User: How does an antibody grip a surface that mixes exposed backbone, nonpolar side chains and charges of both signs? That is the problem at this site on a cupin type-2 domain-containing protein from Pseudomonadota.

Target: MKLAAGGKIPPHTHPDERVTTVLSGTLFVGFGATFDETGMVSIPTGAVYVAPAQTPHYVWAKDGAVSYQEMGIGPTGTSFIPAKSPP

Starting antibody Fv: VH: EVQLVESGGGLVKPGGSLKLSCAASGFTFSDYDMSWVRQTPEKRLEWVAMIIRKSGIKYYPDSVKGRFTISRDNAKNTLYLQMSSLRSEDTAMYYCARTTDHQTFDYWGQGTLVTVSA VL: DIQMTQSPASQSASLGESVTITCLASQTIIDLAAWYQQKPGKSPQLLIYAADFLADGVPSRFSGSGSGTKFSFKISSLQAEDFVSYYCQQTLNLPLTFGGGTKLEIK

This is the structural model for those sequences.
Amino acid sequence: MKLAAGGKIPPHTHPDERVTTVLSGTLFVGFGATFDETGMVSIPTGAVYVAPAQTPHYVWAKDGAVSYQEMGIGPTGTSFIPAKSPP
Amino acid sequence: EVQLVESGGGLVKPGGSLKLSCAASGFTFSDYDMSWVRQTPEKRLEWVAMIIRKSGIKYYPDSVKGRFTISRDNAKNTLYLQMSSLRSEDTAMYYCARTTDHQTFDYWGQGTLVTVSA
Amino acid sequence: DIQMTQSPASQSASLGESVTITCLASQTIIDLAAWYQQKPGKSPQLLIYAADFLADGVPSRFSGSGSGTKFSFKISSLQAEDFVSYYCQQTLNLPLTFGGGTKLEIK
């Protein structure tokens, strides 16, 4: 998976646990159903993070392009969480 | 009653500069990423700038990088686009847009026209 | 950059019919496609995001589907106000990019 600088995957879940290895760049990861740039954790090249099954999370190529590999046992899928649009 | 109102468009010559403003109301401005999106005379939509709500990080496509600067003043609920080294292909209607966490544009102003012509 | 190829560029239809508009992404965007309506002289309005989520206040005759690289937007039971222009957008990567648009015309 490649994200260009500023690329973003909004809050979502997977039915299976996902293990993600960053291959180049730095991936920013947050957990929760609402995107919040504060408290996101930087995952540098060569590092790994885990998104447990059914756990809301989001990712961001904040500082530049990033490539990473996701692995899971399955069954796999991606379920996006609806955006909130308060006035 | 979310409202976005652009201003500052006009006619400029190639190589010229222009600063656009966008007055925001009806929502907590500092809680949202903001973008400028333009529509060409051929009706193509092009995203041209984004500014992130807390960090203030700015993103641009290569077509405008180095020539356009997005900025915001959260105390005044105002978004800006400083344009320089303008080219004829920059001629467009410029819209201020509120940017969602899905990187969609859920509210748009009515636009301000920028015409770049010799 | 991710290109969005939208088809058709124009479409004629009658009141009460259904129409489908297609966008092809040059690479996978997961489900991260959005659709906008633009009435003449007005700014675009968000209709659909994440392939199939309706934005607040959008009538249920509008729907979207797709994943990966192929996305569809459907209007069921066309009403007079629907004969305007529509655009898709990929929302995964910067630069954010739009399809070329579809003008829907009454037959």

Reply: It has to cover nonpolar surface while finding partners for the polar groups it buries. All structures and binding outcomes here are computed predictions, with no assay behind them. Numbering is sequential along each chain. Antibody residues are marked heavy or light, and the rest are the target's. Each variant is compared with the baseline, the best design so far.

User: Heavy Ile57 rests against target Lys62. Is the antibody a worse binder after heavy I57R?

Reply: No, predicted binding is about the same, so the baseline stays. The arginine forms a salt bridge with Asp63 but sits near positive Lys62, and two hydrogen bonds to Glu37 disappear. These effects may cancel.

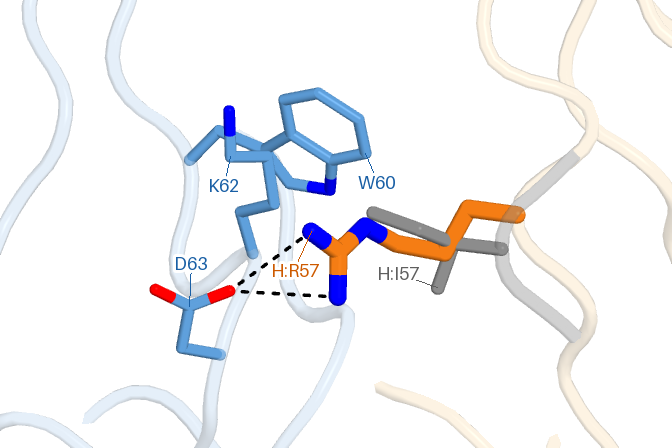
Heavy I57R is shown with target Trp60, Lys62 and Asp63, with the old side chain gray, the new one orange and target residues blue. Here and below, any dashes link polar atoms that lie close in one sampled model; the text follows the consensus of the predictions, so the two can differ.

User: Heavy Arg53 hydrogen-bonds to the backbone of target Phe35. Would heavy R53K help or hurt?

Reply: Neither, really, in the model. The lysine only grazes Phe35 and Glu37, and heavy Lys54 loses its salt bridge to Asp36, so both lost links seem dispensable.

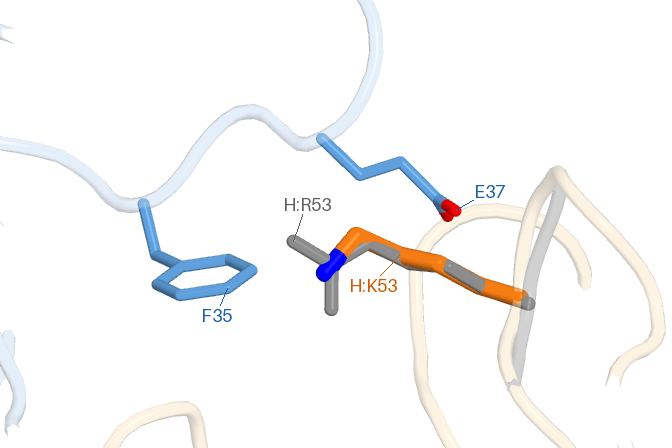
Heavy R53K appears with target Phe35 and Glu37.

User: Heavy Lys54 meets target Asp36, Glu37 and Thr38; heavy Tyr59 meets Gly6, Trp60 and the Lys62 backbone; light Leu94 touches Gly6. Is binding worse or better with heavy K54R/Y59D and light L94D?

Reply: Far worse, by prediction. Both new heavy residues lose nearly all contact, while light Asp94 still touches Gly6. Losing the tyrosine ring is a plausible cause, though no mutation is isolated.

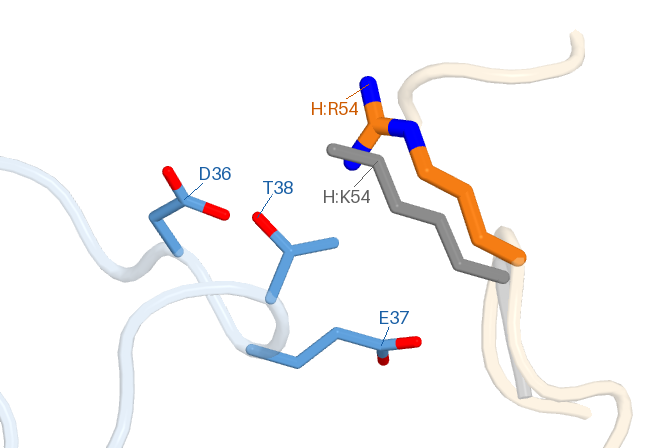
Heavy K54R is shown with target Asp36, Glu37 and Thr38.

User: Heavy Gly26 grazes target Pro87, light Ala50 grazes Phe80, and light Leu94 touches Gly6. How does heavy G26V with light A50S/L94T compare with the baseline?

Reply: It probably matches it. The first two positions stay peripheral. Light Thr94 adds a hydrogen bond to the Ala5 backbone, perhaps offset by heavy Tyr59 leaving Trp60.

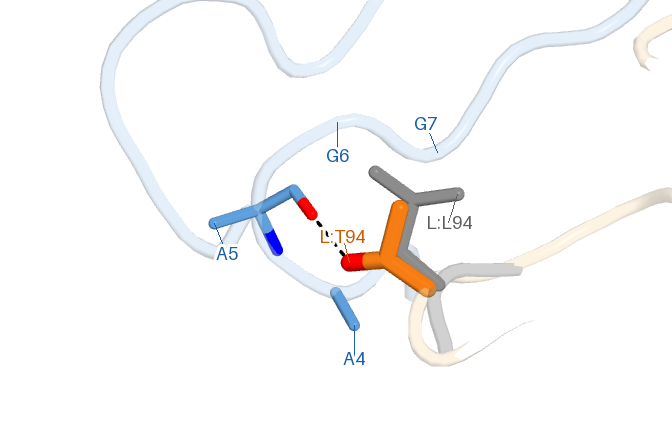
Light L94T appears with target Ala4, Ala5, Gly6 and Gly7.

User: Heavy Tyr32 skims target Pro86, heavy Arg98 hydrogen-bonds to Ser85, and light Ala50 skims Phe80. Does heavy Y32V/R98F with light A50W retain, exceed or fall short of baseline binding?

Reply: It is predicted to fall short. Heavy Val32 meets Pro86 and light Trp50 covers Pro10 and Phe80 through Pro82, but the Ser85 bond goes. Heavy His102 leaves Pro10 and light Tyr49 leaves Pro82, so the tryptophan may be displacing its neighbors.

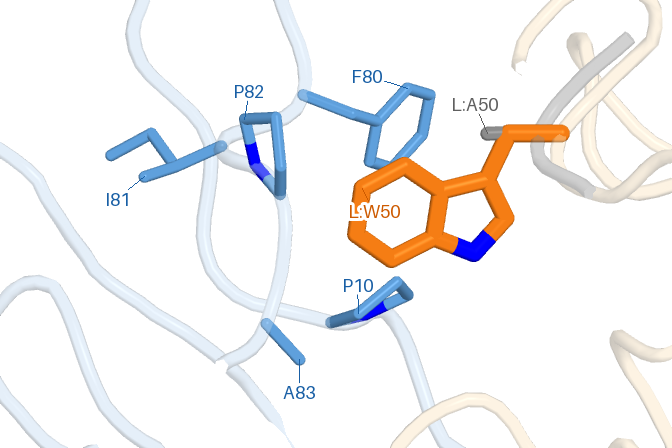
Light A50W is shown with target Pro10 and Phe80 through Ala83.

User: Heavy Ile52 and heavy Tyr59 both lean on target Trp60, and light Ala50 lies near Phe80. Is the antibody a worse binder after heavy I52V/Y59D and light A50Q?

Reply: Yes, it is predicted to be far worse. No reliable bound arrangement emerges, so there are no contacts to interpret. Heavy Y59D is now common to two large losses, which makes it a suspect.

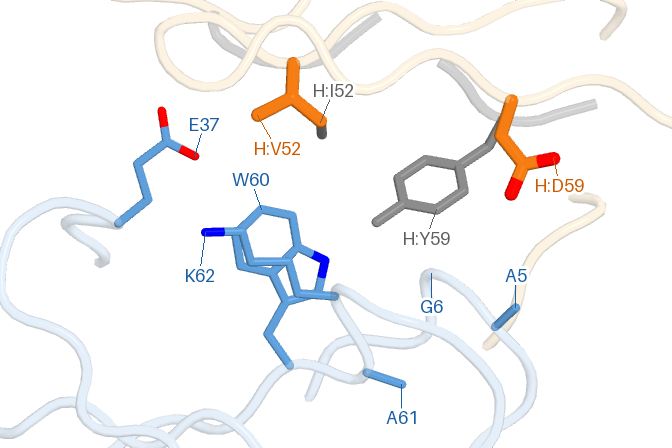
Heavy I52V/Y59D appears with target residues including Gly6, Trp60 and Lys62.

User: Light Asp31 touches target Phe80, light Phe53 covers Phe80 and Pro82, and light Asp52 has no lasting contact. Would light D31K/D52N/F53K help or hurt?

Reply: Neither, as modelled. Both lysines preserve the packing, probably through their hydrocarbon stems, and light Lys53 hydrogen-bonds to the Phe80 backbone. Light Asn52 stays uninvolved.

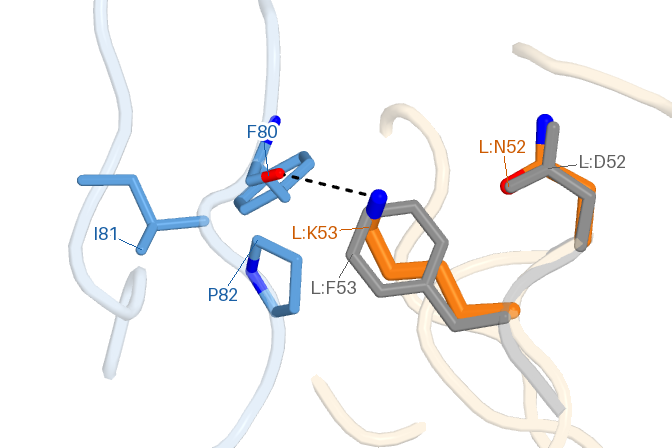
Light D52N/F53K is shown with target Phe80, Ile81 and Pro82.

User: Light Asn93, in CDR-L3, lies against target Leu3 and Ala4 and hydrogen-bonds to the Ala4 backbone. Is binding worse or better with light N93V?

Reply: Predicted binding is far worse, and the complex cannot be placed with confidence. Valine has no amide to bond with that backbone, and its branching may also disturb the loop.

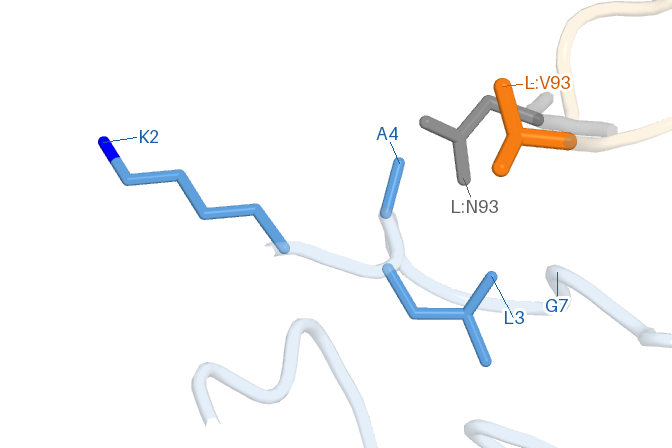
Light N93V appears with target Lys2, Leu3, Ala4 and Gly7.

User: Heavy Gln103 touches target Lys8, which light Thr91 only brushes. Light Leu92 contacts Met1, Leu3 and Ile9 and pairs backbones with Lys8. Evaluate heavy Q103Y with light T91W/L92Y.

Reply: It probably underperforms by a wide margin, leaving the starting design as the baseline. Heavy Tyr103 bonds to the Gly6 backbone and light Trp91 reaches Pro10. Light Tyr92 bonds to the Lys2 backbone but loses Ile9 and the Lys8 pairing. The added bulk may shift CDR-L3 along the target strand.

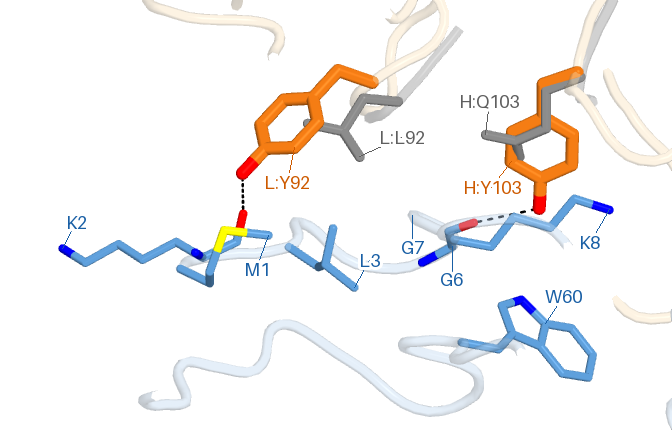
Light L92Y and heavy Q103Y are shown with target residues including Met1, Lys2, Gly6 and Lys8.

User: Heavy His102, in CDR-H3, sits among target Pro10, Phe80 and Ala83 and hydrogen-bonds to the Ile81 backbone. Does heavy H102F retain, exceed or fall short of baseline binding?

Reply: It exceeds it in the prediction and becomes the baseline. Phenylalanine keeps the same packing partners without the hydrogen bond, although light Tyr49 loses Pro82. These nonpolar surroundings probably suit a ring that sheds water more easily than histidine.

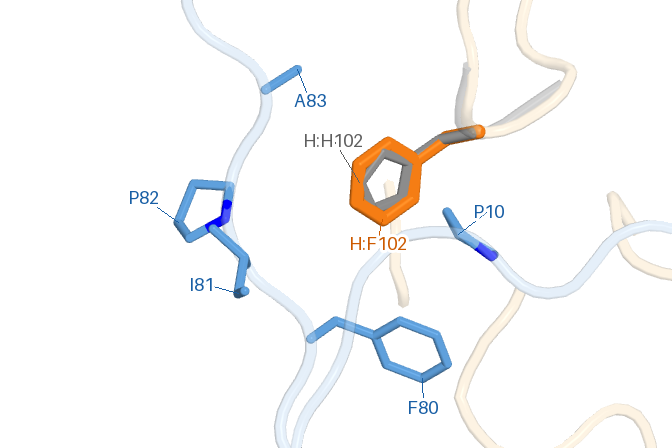
Heavy H102F appears with target Pro10 and Phe80 through Ala83.

User: Heavy Gln103 rests on target Lys8. Is this baseline a worse binder after heavy Q103Y alone?

Reply: No, it is predicted to bind better, and the mutation is kept. The tyrosine stays on Lys8 and hydrogen-bonds to Trp60 and the Gly6 backbone, while the heavy Asp101 backbone bonds to Lys8. That apparently outweighs heavy Asp33 losing its Lys8 salt bridge and lying near negative Glu37. It also points to the light mutations as the problem in the earlier combination, though the baseline differs.

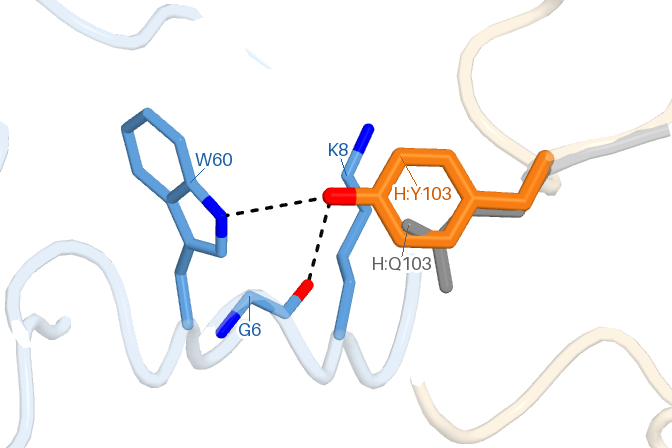
Heavy Q103Y is shown with target Gly6, Lys8 and Trp60.

User: Heavy Tyr32 now lies against target Pro86. Would heavy Y32S help or hurt?

Reply: Neither, by prediction, so tyrosine stays. Serine makes no persistent contact, suggesting that this packing contributes little.

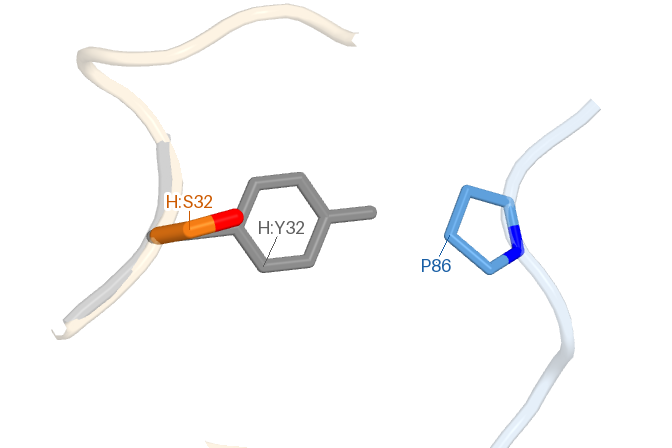
Heavy Y32S appears with target Pro86.

User: Light Ile30 touches target Met1, Ile9, Thr78 and Phe80. Is binding worse or better with light I30V?

Reply: Computed binding is essentially unchanged, and isoleucine stays. Valine keeps only Phe80, so the other contacts may matter little.

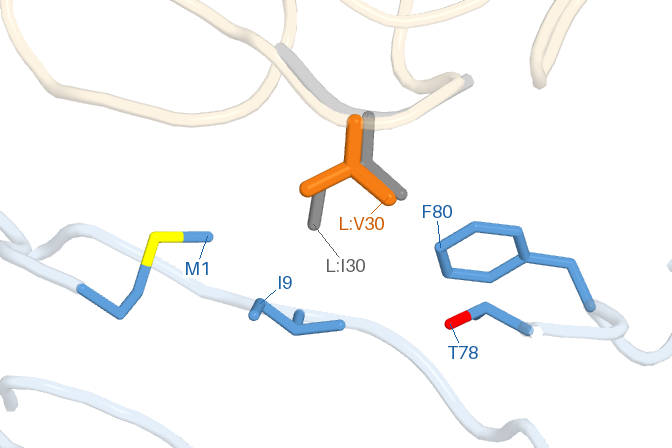
Light I30V is shown with target Met1, Ile9, Thr78 and Phe80.

User: Heavy Ser30 and heavy Asp31 have no stable contacts, while light Asp31 touches target Phe80. How does heavy S30T/D31N with light D31K compare with the baseline?

Reply: It probably outperforms it, and all three mutations carry forward. Heavy Asn31 meets Pro86 and bonds to the Pro87 backbone, heavy Tyr32 bonds to the Pro86 backbone, and light Phe53 gains Ile81. Heavy Thr30 remains uninvolved, and light Lys31 keeps Phe80. Engaging the target's tail may explain the gain, but the credit cannot be divided.

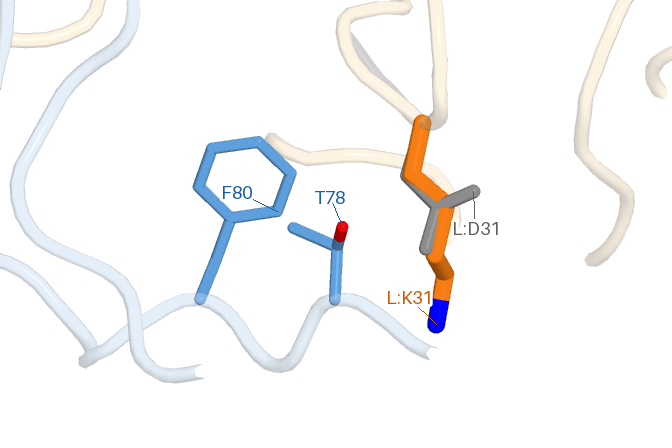
Light D31K appears with target Thr78 and Phe80.

User: Heavy Tyr32 holds target Pro86, heavy Tyr103 links Gly6, Lys8 and Trp60, and light Ala33 has no regular partner. Does heavy Y32H/Y103E with light A33V retain, exceed or fall short of baseline binding?

Reply: It is expected to fall short. Heavy Glu103 still touches Lys8 but loses both hydrogen bonds, and the heavy Asp101 bond to Lys8 goes too. Those losses may outweigh heavy His32 gaining a Pro87 bond and heavy Asp33 recovering its salt bridge. Light Val33 stays out of contact.

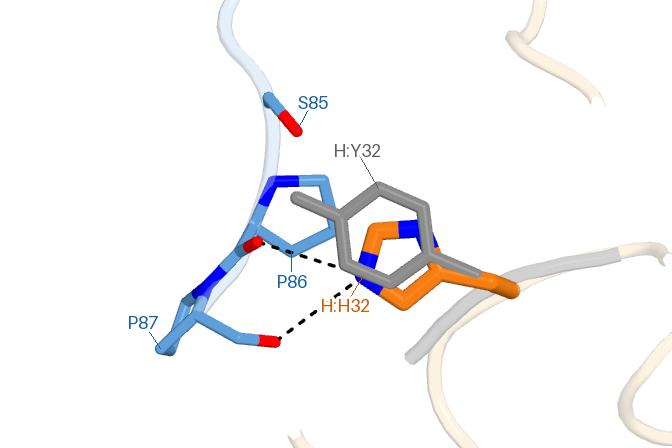
Heavy Y32H is shown with target Ser85, Pro86 and Pro87.

User: Heavy Lys54 pairs with target Asp36 and contacts Glu37 and Thr38. Is the antibody a worse binder after heavy K54N?

Reply: No, modelled binding is about the same, and lysine stays. Asparagine still rests on Glu37 and Thr38 without the salt bridge or the backbone bond to Glu37, again suggesting that this charge pair is optional.

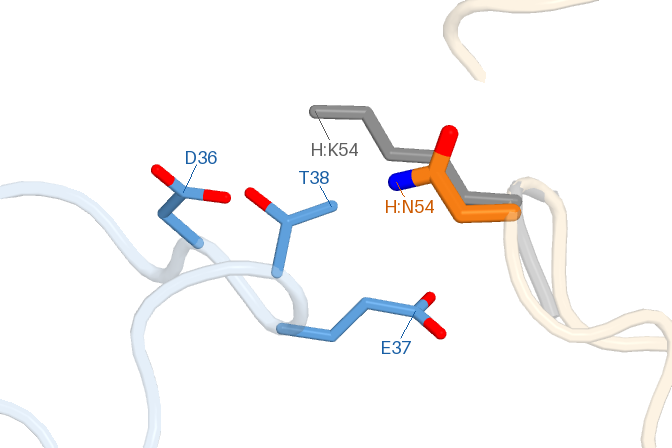
Heavy K54N appears with target Asp36, Glu37 and Thr38.

User: Heavy Phe27 hardly reaches target Pro87. Would heavy F27Y help or hurt?

Reply: Neither, in the prediction, so it is not kept. Tyrosine is equally peripheral, and its hydroxyl apparently finds no target partner.

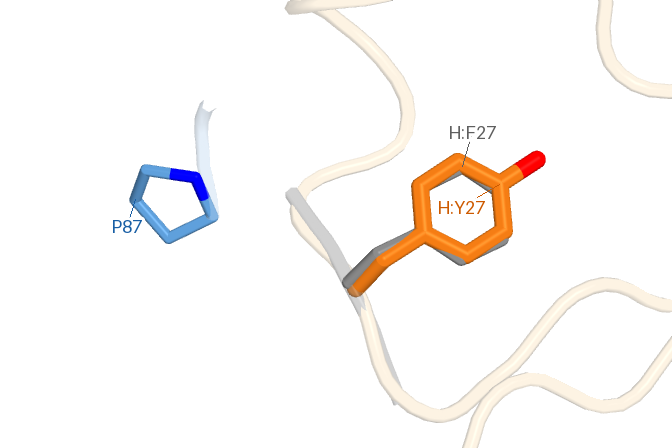
Heavy F27Y is shown with target Pro87.

User: Light Leu94 sits against target Gly6. Is binding worse or better with light L94W?

Reply: Far worse, as computed. Tryptophan keeps Gly6 and adds packing and a hydrogen bond at Ala5, but heavy Tyr59 loses Trp60, light Leu92 loses Ile9, and heavy Arg53 loses its Phe35 bond. Since threonine is tolerated here, the large ring probably crowds the interface.

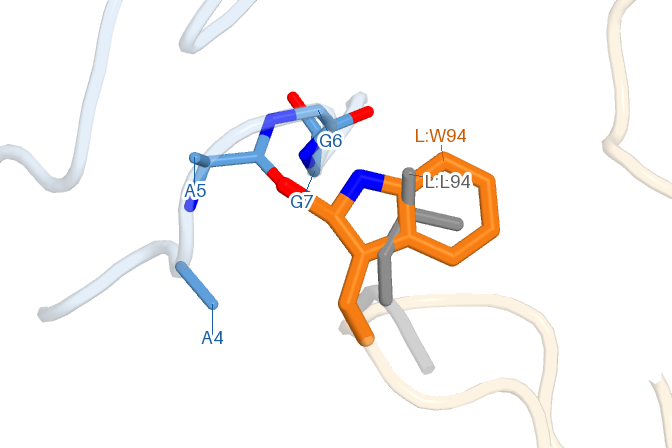
Light L94W appears with target Ala4, Ala5, Gly6 and Gly7.

User: Which design is best overall?

Reply: The one carrying heavy S30T/D31N/H102F/Q103Y and light D31K. It is predicted to bind far better than the start, with a confidently modelled interface.

Final design: VH: EVQLVESGGGLVKPGGSLKLSCAASGFTFTNYDMSWVRQTPEKRLEWVAMIIRKSGIKYYPDSVKGRFTISRDNAKNTLYLQMSSLRSEDTAMYYCARTTDFYTFDYWGQGTLVTVSA VL: DIQMTQSPASQSASLGESVTITCLASQTIIKLAAWYQQKPGKSPQLLIYAADFLADGVPSRFSGSGSGTKFSFKISSLQAEDFVSYYCQQTLNLPLTFGGGTKLEIK

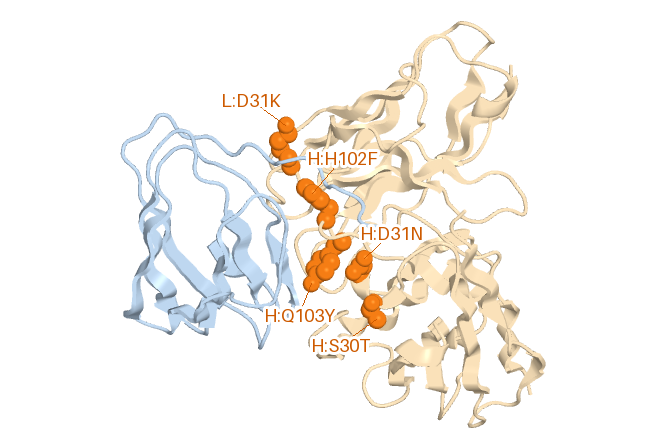
The whole final complex shows the target in pale blue, the binder in pale orange and the changed side chains as orange spheres.

User: What does this target want from a binder?

Reply: The predictions most clearly favor two aromatics in CDR-H3: a nonpolar ring at heavy 102 against target Pro10, Phe80 and Ala83, and tyrosine at heavy 103 to lie on Lys8 while bonding to Gly6 and Trp60. They also favor keeping asparagine at light 93, facing the Ala4 backbone.

Combined mutations give less direct support for leucine at light 92, tyrosine at heavy 59 and asparagine at heavy 31, the last alongside heavy Thr30 and light Lys31. Salt bridges to target Asp36 or Asp63 seem to offer little.

The predictions argue against valine at light 93 and tryptophan at light 94, and probably against aspartate at heavy 59, glutamate at heavy 103 and large rings at light 91 and 92 together. They favor side chains that add contacts while leaving their neighbors' hold on the target's strands intact.